Q: The target is a UPF0149 family protein from a Gammaproteobacteria bacterium: MNLGYIEVEQTLKLYESDVDPACFHGMLSGLICAGVEEDEIDDWLPTLFSDRFMPQSDYERFAEDVLLVFQSLRAELDQDGFGFEILLPDDENSLDYRVGKMGSWCRGYLLAFLDYAETARESLPDDCAEFIGDVEQIVDIEIDDDEPDEILDESFVMLEEHLRVGVQLVYEHLNPLQHD

The starting design is a 68-residue minibinder: MLSEDERRERIREAKEEVRELTREFTEAIRENGRDSREDRRRAISAFYRAFRRRFWPEISVFFKKLRR

The two are predicted to dock like this:
Amino acid sequence: MNLGYIEVEQTLKLYESDVDPACFHGMLSGLICAGVEEDEIDDWLPTLFSDRFMPQSDYERFAEDVLLVFQSLRAELDQDGFGFEILLPDDENSLDYRVGKMGSWCRGYLLAFLDYAETARESLPDDCAEFIGDVEQIVDIEIDDDEPDEILDESFVMLEEHLRVGVQLVYEHLNPLQHD
Amino acid sequence: MLSEDERRERIREAKEEVRELTREFTEAIRENGRDSREDRRRAISAFYRAFRRRFWPEISVFFKKLRR
Repeated sequence: MNLGYIEVEQTLKLYESDVDPACFHGMLSGLICAGVEEDEIDDWLPTLFSDRFMPQSDYERFAEDVLLVFQSLRAELDQDGFGFEILLPDDENSLDYRVGKMGSWCRGYLLAFLDYAETARESLPDDCAEFIGDVEQIVDIEIDDDEPDEILDESFVMLEEHLRVGVQLVYEHLNPLQHD
Repeated sequence: MLSEDERRERIREAKEEVRELTREFTEAIRENGRDSREDRRRAISAFYRAFRRRFWPEISVFFKKLRR
């Protein structure tokens, strides 16, 4: 699997999906953290489309592409350490644009995780619940124009890393049987 | 005043510095043995808490929606 932001964007547009690549990747990450298996994806896939009709053959091809991305994401989370990467526009894009897409990623993550996790939010390990609250705060993130660019750039880098570490944390806590 | 190219280079350098933290942690897990899933989970939890305590309060000040 090769997860380039532009490649995912082209695929989503080809199948006329309403979500952007960051939101799409966030949703998949949330499903995986929630313990959704690849044979359970069919329940989720229709949420990527409004009331649009899709020919069955197009749907089947899209489902195959999504499954490949899902499997690759899970493989990243199964690696030792922090192999997981969130999907955002590259640094050729403005900070404003990238920050907005980070919010979009967080929105997708929350929608999928909170809808599909069997563990009630009140029963999550404290660290996981804390992370979910952090993700909620990032959803509507906007830069503070009063801060120096260098500080904003550094803060964005730290937020990105925080998301990577937190997703790994949730995955490890809620998927203990995946490798046993 | 930095050009666009110079700013992007600084961002890449900052990212590498932050990634060194998680890379060093990963090496420590490998060297001390990850003999059980529980040991890995505890190590990741400890790292997450240290990382968040160190950086989250500073980050939340710099973005409007994260301020109190």

How does it sit on the target?

A: It lies across an acidic surface, using two helices and a tail. On helix 1, Arg7 pairs with target Asp149 and Asp153, and Arg19 with target Glu85 and Glu161. Helix 2 brings Tyr48 and Phe51 against target His162, and the tail runs past target Ile141. All structures and binding outcomes here come from computation, not experiment.

Q: What does the first trial, R34L, do?

A: It is predicted to boost binding. Neither arginine nor leucine at this binder loop position keeps a lasting contact with the target. Nearby, binder Arg30 now rests on target Asp80, and binder Thr26 hydrogen-bonds to the backbone of target Phe82, so the benefit may be indirect. This design becomes the template, the running best on which mutations are made and judged.

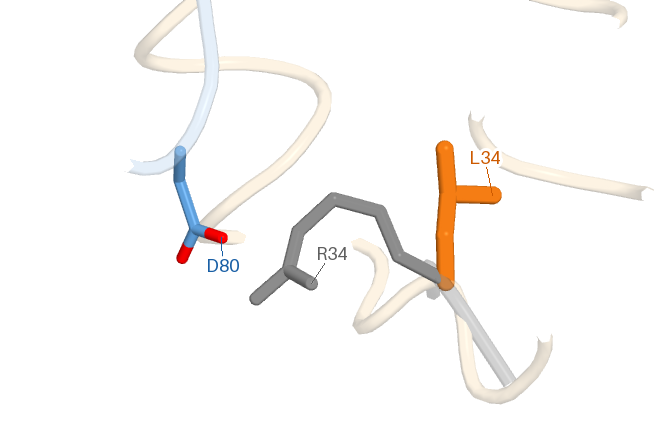
R34L is shown with target Asp80, with the old side chain gray, the new one orange and the target residue blue. These views use one predicted model apiece and draw its polar contacts as dashes; only those that persist from model to model count as bonds in the text.

Q: What about F47H, in helix 2?

A: The result is a poorer predicted binder, so the template stays. Histidine touches target Phe82 and Val165 just as phenylalanine does. A smaller, more polar ring may suit this hydrophobic patch less well, at least with the present neighbours.

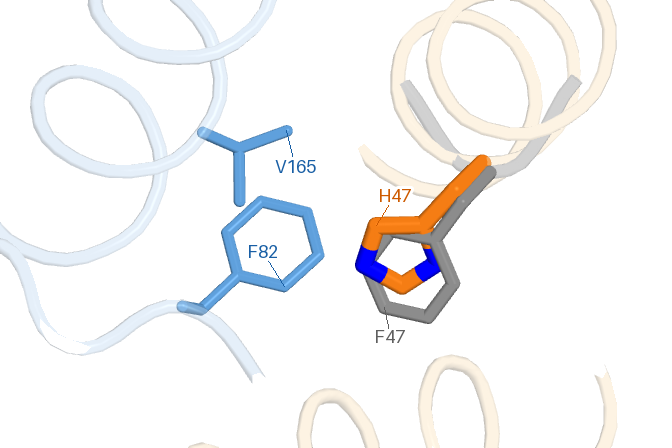
F47H is shown with target Phe82 and Val165.

Q: And I29M, in helix 1?

A: Predicted binding is about the same, and the mutation is not kept. Isoleucine only grazes target Asp80 and Gly81, and methionine only grazes Gly81, which suggests that this edge position has little influence.

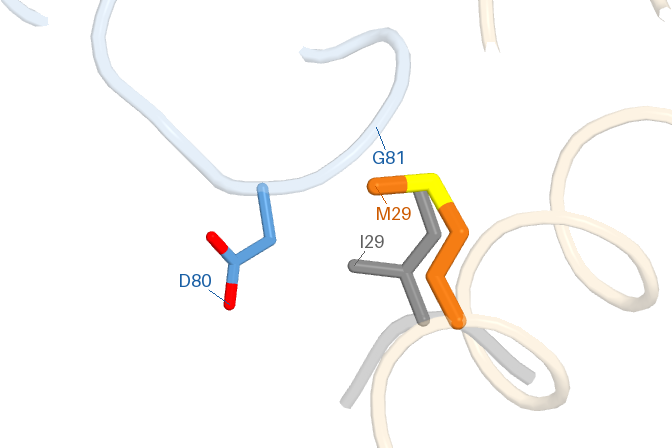
I29M appears beside target Asp80 and Gly81.

Q: How does Y48L fare?

A: It is far less likely to bind, by the model. From helix 2, Tyr48 lies against target His162, Val165, Gly166 and Leu169, extends to Asp127 and Phe131, and hydrogen-bonds to Glu130. Leucine keeps the first group but loses Asp127, Glu130 and Phe131. The long ring with its polar tip probably bridges the two target helices in a way leucine cannot.

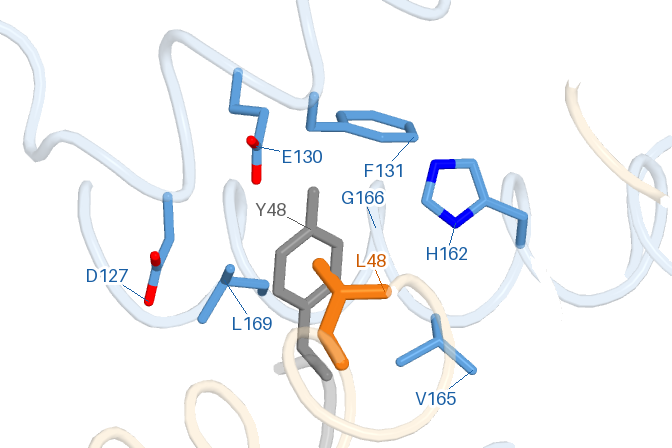
Y48L is shown among target residues including Glu130, Phe131, His162 and Leu169.

Q: What happens with R19E+F51Y+F62I?

A: Predicted binding hardly changes, and the template stands. Binder Glu19 gives up the salt bridges to target Glu85 and Glu161 and puts a like charge near the latter. In helix 2, Tyr51 keeps the ring's contacts and adds a hydrogen bond to the backbone of target Met158, while Ile62 still meets target Ile141, Ile143 and Leu152. Gains may offset losses, but this trial cannot separate them.

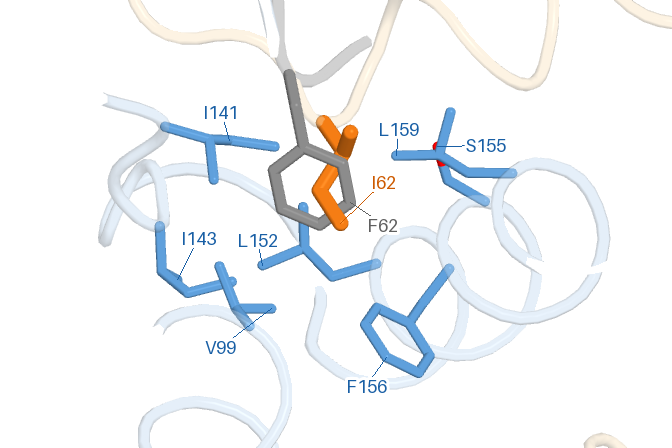
F62I is shown with target residues including Ile141, Ile143, Leu152 and Phe156.

Q: And with K15R+R19E+F63Q?

A: This set is predicted to diminish binding sharply. In helix 1, Arg15 keeps lysine's contacts with target Val157 and Glu160 but approaches the positive Arg98. Binder Glu19 faces like charges at target Glu85 and Glu161. In the tail, Gln63 retains target Gln137 but loses Asp134, Ile138 and Leu159. Repulsion and lost hydrophobic contact could both contribute.

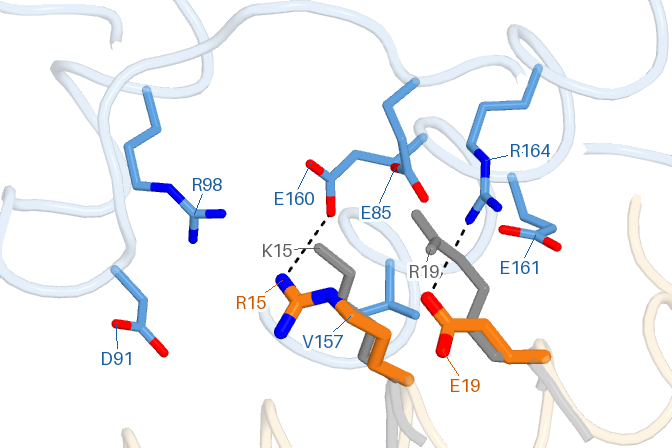
K15R+R19E is shown with target residues including Glu85, Arg98, Glu160 and Glu161.

Q: What does R8E+F51V+E58V give?

A: A much poorer predicted binder. Binder Arg8 hydrogen-bonds to the backbone of target Asp91 and Glu92, binder Phe51 covers target Glu161 and His162, and binder Glu58 lies on target Glu154 and Met158. None of the replacements holds a steady contact, and the binder shifts. Both helices lose footholds, so no single mutation can be blamed.

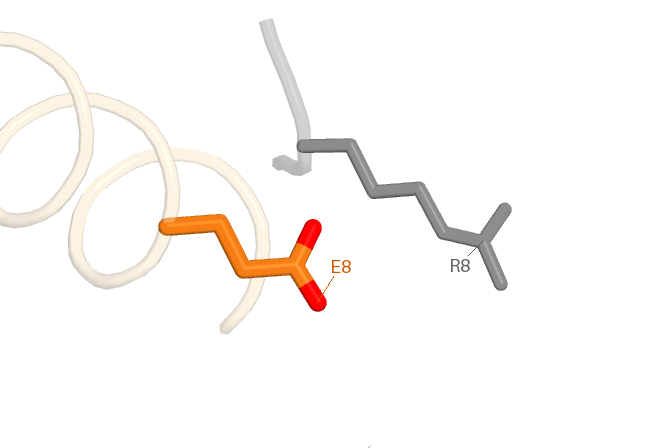
R8E is shown with the old binder laid onto the new pose and no target residue close enough to draw.

Q: How about R37E+I44K+F47I, all in helix 2?

A: By the model, this design is much less likely to bind. Glu37 loses arginine's hydrogen bond to the backbone of target Asn175 and only brushes Pro176. Binder Lys44 gains a salt bridge to target Glu172 but leaves Leu169, and binder Ile47 keeps target Phe82 but not Val165. The new charge pair may not repay the lost hydrophobic contact.

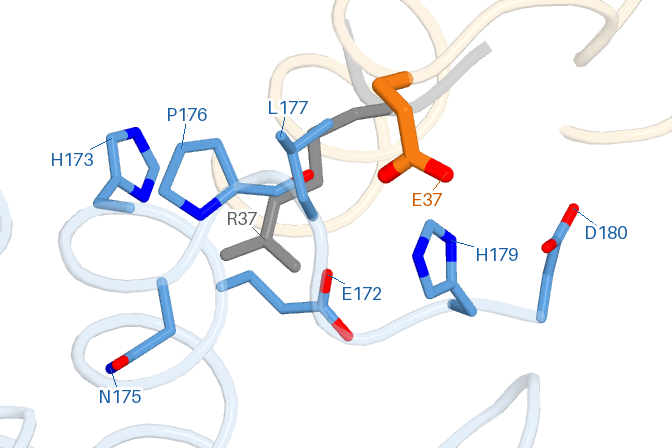
R37E is shown with target residues including Asn175, Pro176, Leu177 and His179.

Q: What does F51A do by itself?

A: It is predicted to diminish binding. Alanine no longer reaches target Glu161 and His162, where the phenylalanine ring rests. Because the mutation comes alone, it suggests that bulk at this helix 2 position is useful.

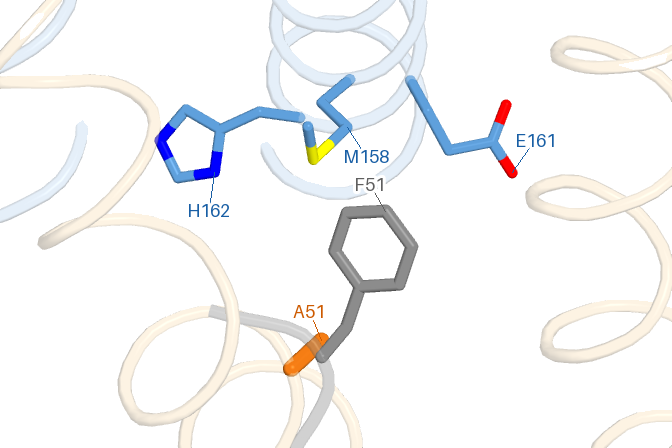
F51A appears with target Met158, Glu161 and His162.

Q: And R37P?

A: It is about as likely to bind as the template, by the model, and is not carried forward. Proline drops arginine's contacts with target Asn175, Pro176 and Leu177, so these seem dispensable. Their loss alone therefore probably does not explain the R37E+I44K+F47I result.

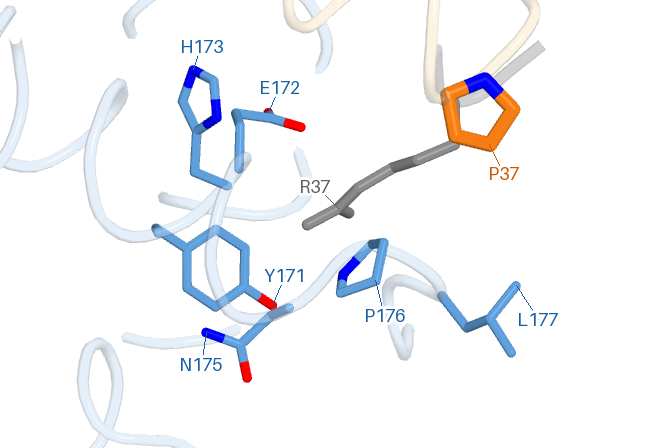
R37P is shown with target residues including Asn175, Pro176 and Leu177.

Q: What comes of R19K?

A: It makes a far poorer predicted binder. Lysine keeps the salt bridge to target Glu85 but loses the one to Glu161, along with the contact with Arg164. Arginine's broad charged group can span neighbouring acids, yet R19E+F51Y+F62I loses both bridges with little net effect. These contacts therefore do not fully explain the drop.

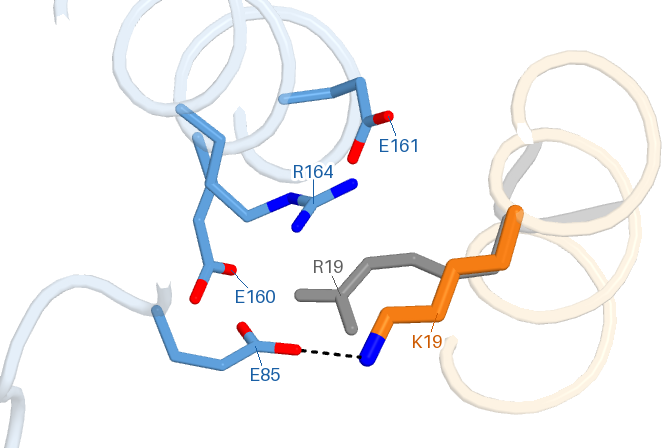
R19K is shown with target Glu85, Glu160, Glu161 and Arg164.

Q: What about R19A+F51L+F62D?

A: Together they are predicted to diminish binding greatly. Binder Ala19 loses all of arginine's contacts, and Leu51 trades target His162 for Val165. Binder Asp62 leaves the hydrophobic patch around target Ile141, Leu152 and Leu159, hydrogen-bonding to Ser155 close to the negative Glu147. The pose also moves. An acid plausibly fits here worse than phenylalanine or isoleucine, though its effect is not isolated.

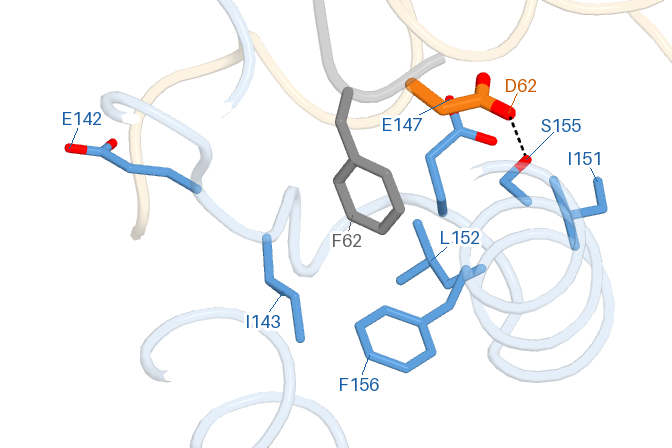
F62D is shown with target residues including Glu147, Leu152 and Ser155.

Q: How does R7V turn out?

A: It is far less likely to bind, by the model. Early in helix 1, Arg7 forms salt bridges with target Asp149 and Asp153. Valine cannot, and touches target Ile151 instead as the binder repositions. The arginine probably anchors this end of the helix.

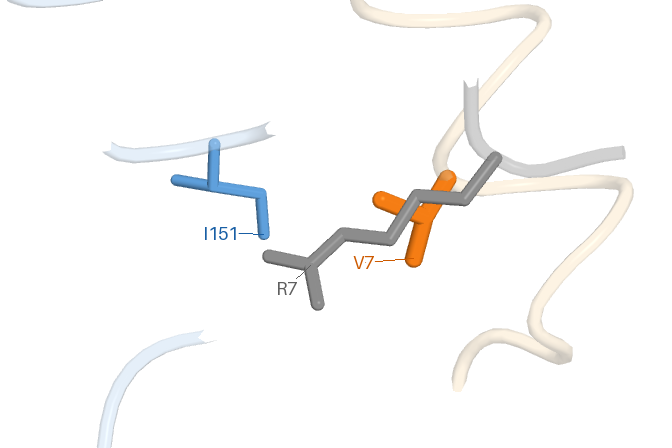
R7V is shown near target Ile151, with the old binder laid onto the new pose.

Q: And T22R+F47H+F63M?

A: This is a better predicted binder, and it becomes the template. In helix 1, Thr22 touches target Phe82 and hydrogen-bonds to Glu161, whereas the new arginine forms salt bridges with target Glu85 and Glu161, despite lying against the positive Arg164. Binder His47 keeps target Val165 but loses Phe82, and binder Met63 keeps target Asp134, Gln137 and Ile138 but loses Leu159. Since F47H alone is unfavorable, the new salt bridges are a plausible explanation, but no trial isolates T22R or F63M.

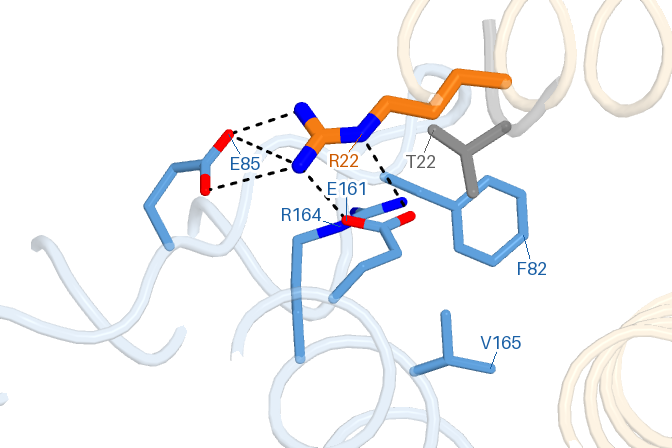
T22R is shown with target Phe82, Glu85, Glu161, Arg164 and Val165.

Q: What does K15F do on this template?

A: It is predicted to diminish binding and is not kept. Binder Lys15 here pairs with target Asp91 and rests on Val157. Phenylalanine instead meets target Glu154, Ser155 and Met158 in a shifted pose, where binder Arg7 loses target Asp149 and Asp153. The ring may draw helix 1 away from its charged partners.

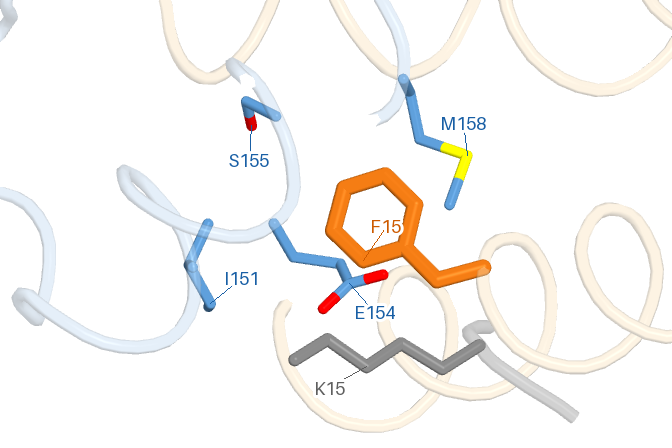
K15F is shown with target Ile151, Glu154, Ser155 and Met158, with the old binder laid onto the new pose.

Q: And K15F+I29M+A43I?

A: That gives a much poorer predicted binder. Binder Phe15 again exchanges target Asp91 and Val157 for Glu154 and Met158, and the pose shifts. Binder Met29 touches target Phe82 as isoleucine does, and position 43 in helix 2 has no stable target contact either way. The contacts leave unexplained why the drop exceeds that of K15F alone.

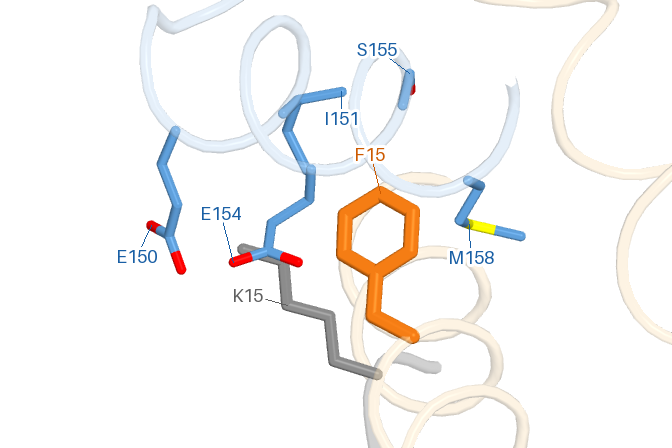
K15F appears with target residues including Glu150, Glu154 and Met158, with the old binder overlaid on the new pose.

Q: Which design is best overall?

A: The one carrying T22R+R34L+F47H+F63M, a far better predicted binder than the start, with a confidently modelled interface: MLSEDERRERIREAKEEVRELRREFTEAIRENGLDSREDRRRAISAHYRAFRRRFWPEISVFMKKLRR

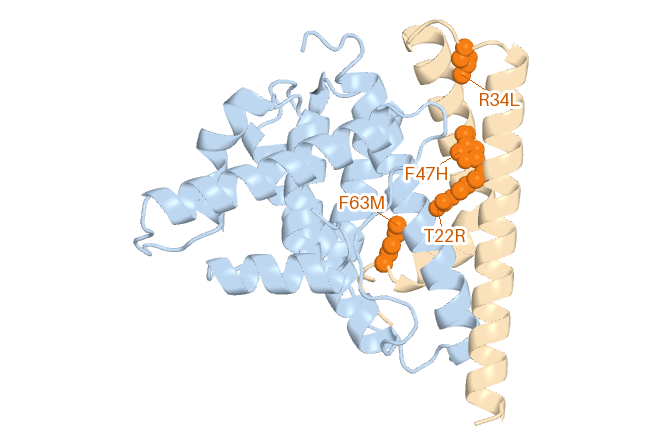
The final complex is shown with the target pale blue, the binder pale orange and the side chains that differ from the start as orange spheres.

Q: What does this target want from a binder?

A: Along helix 1, the predictions favor positive side chains facing the target's acids: Arg7 at target Asp149 and Asp153, Lys15 at target Asp91, and arginine near target Glu85 and Glu161. Binder Arg22 fills that last role in the best design, with Arg19 retained.

On helix 2, they favor Tyr48 spanning target Glu130 to Leu169, an aromatic ring at 51 over target Glu161 and His162, and probably hydrophobic side chains at binder positions 44 and 62. Leucine is preferred to arginine at loop position 34, while positions 29 and 37 tolerate some change.

They disfavor shrinking binder Tyr48 or Phe51, putting hydrophobic residues in place of Arg7 or Lys15, and treating lysine as equal to arginine at 19. Adding acids against this acidic surface also looks unhelpful, though that evidence comes only from combined mutations.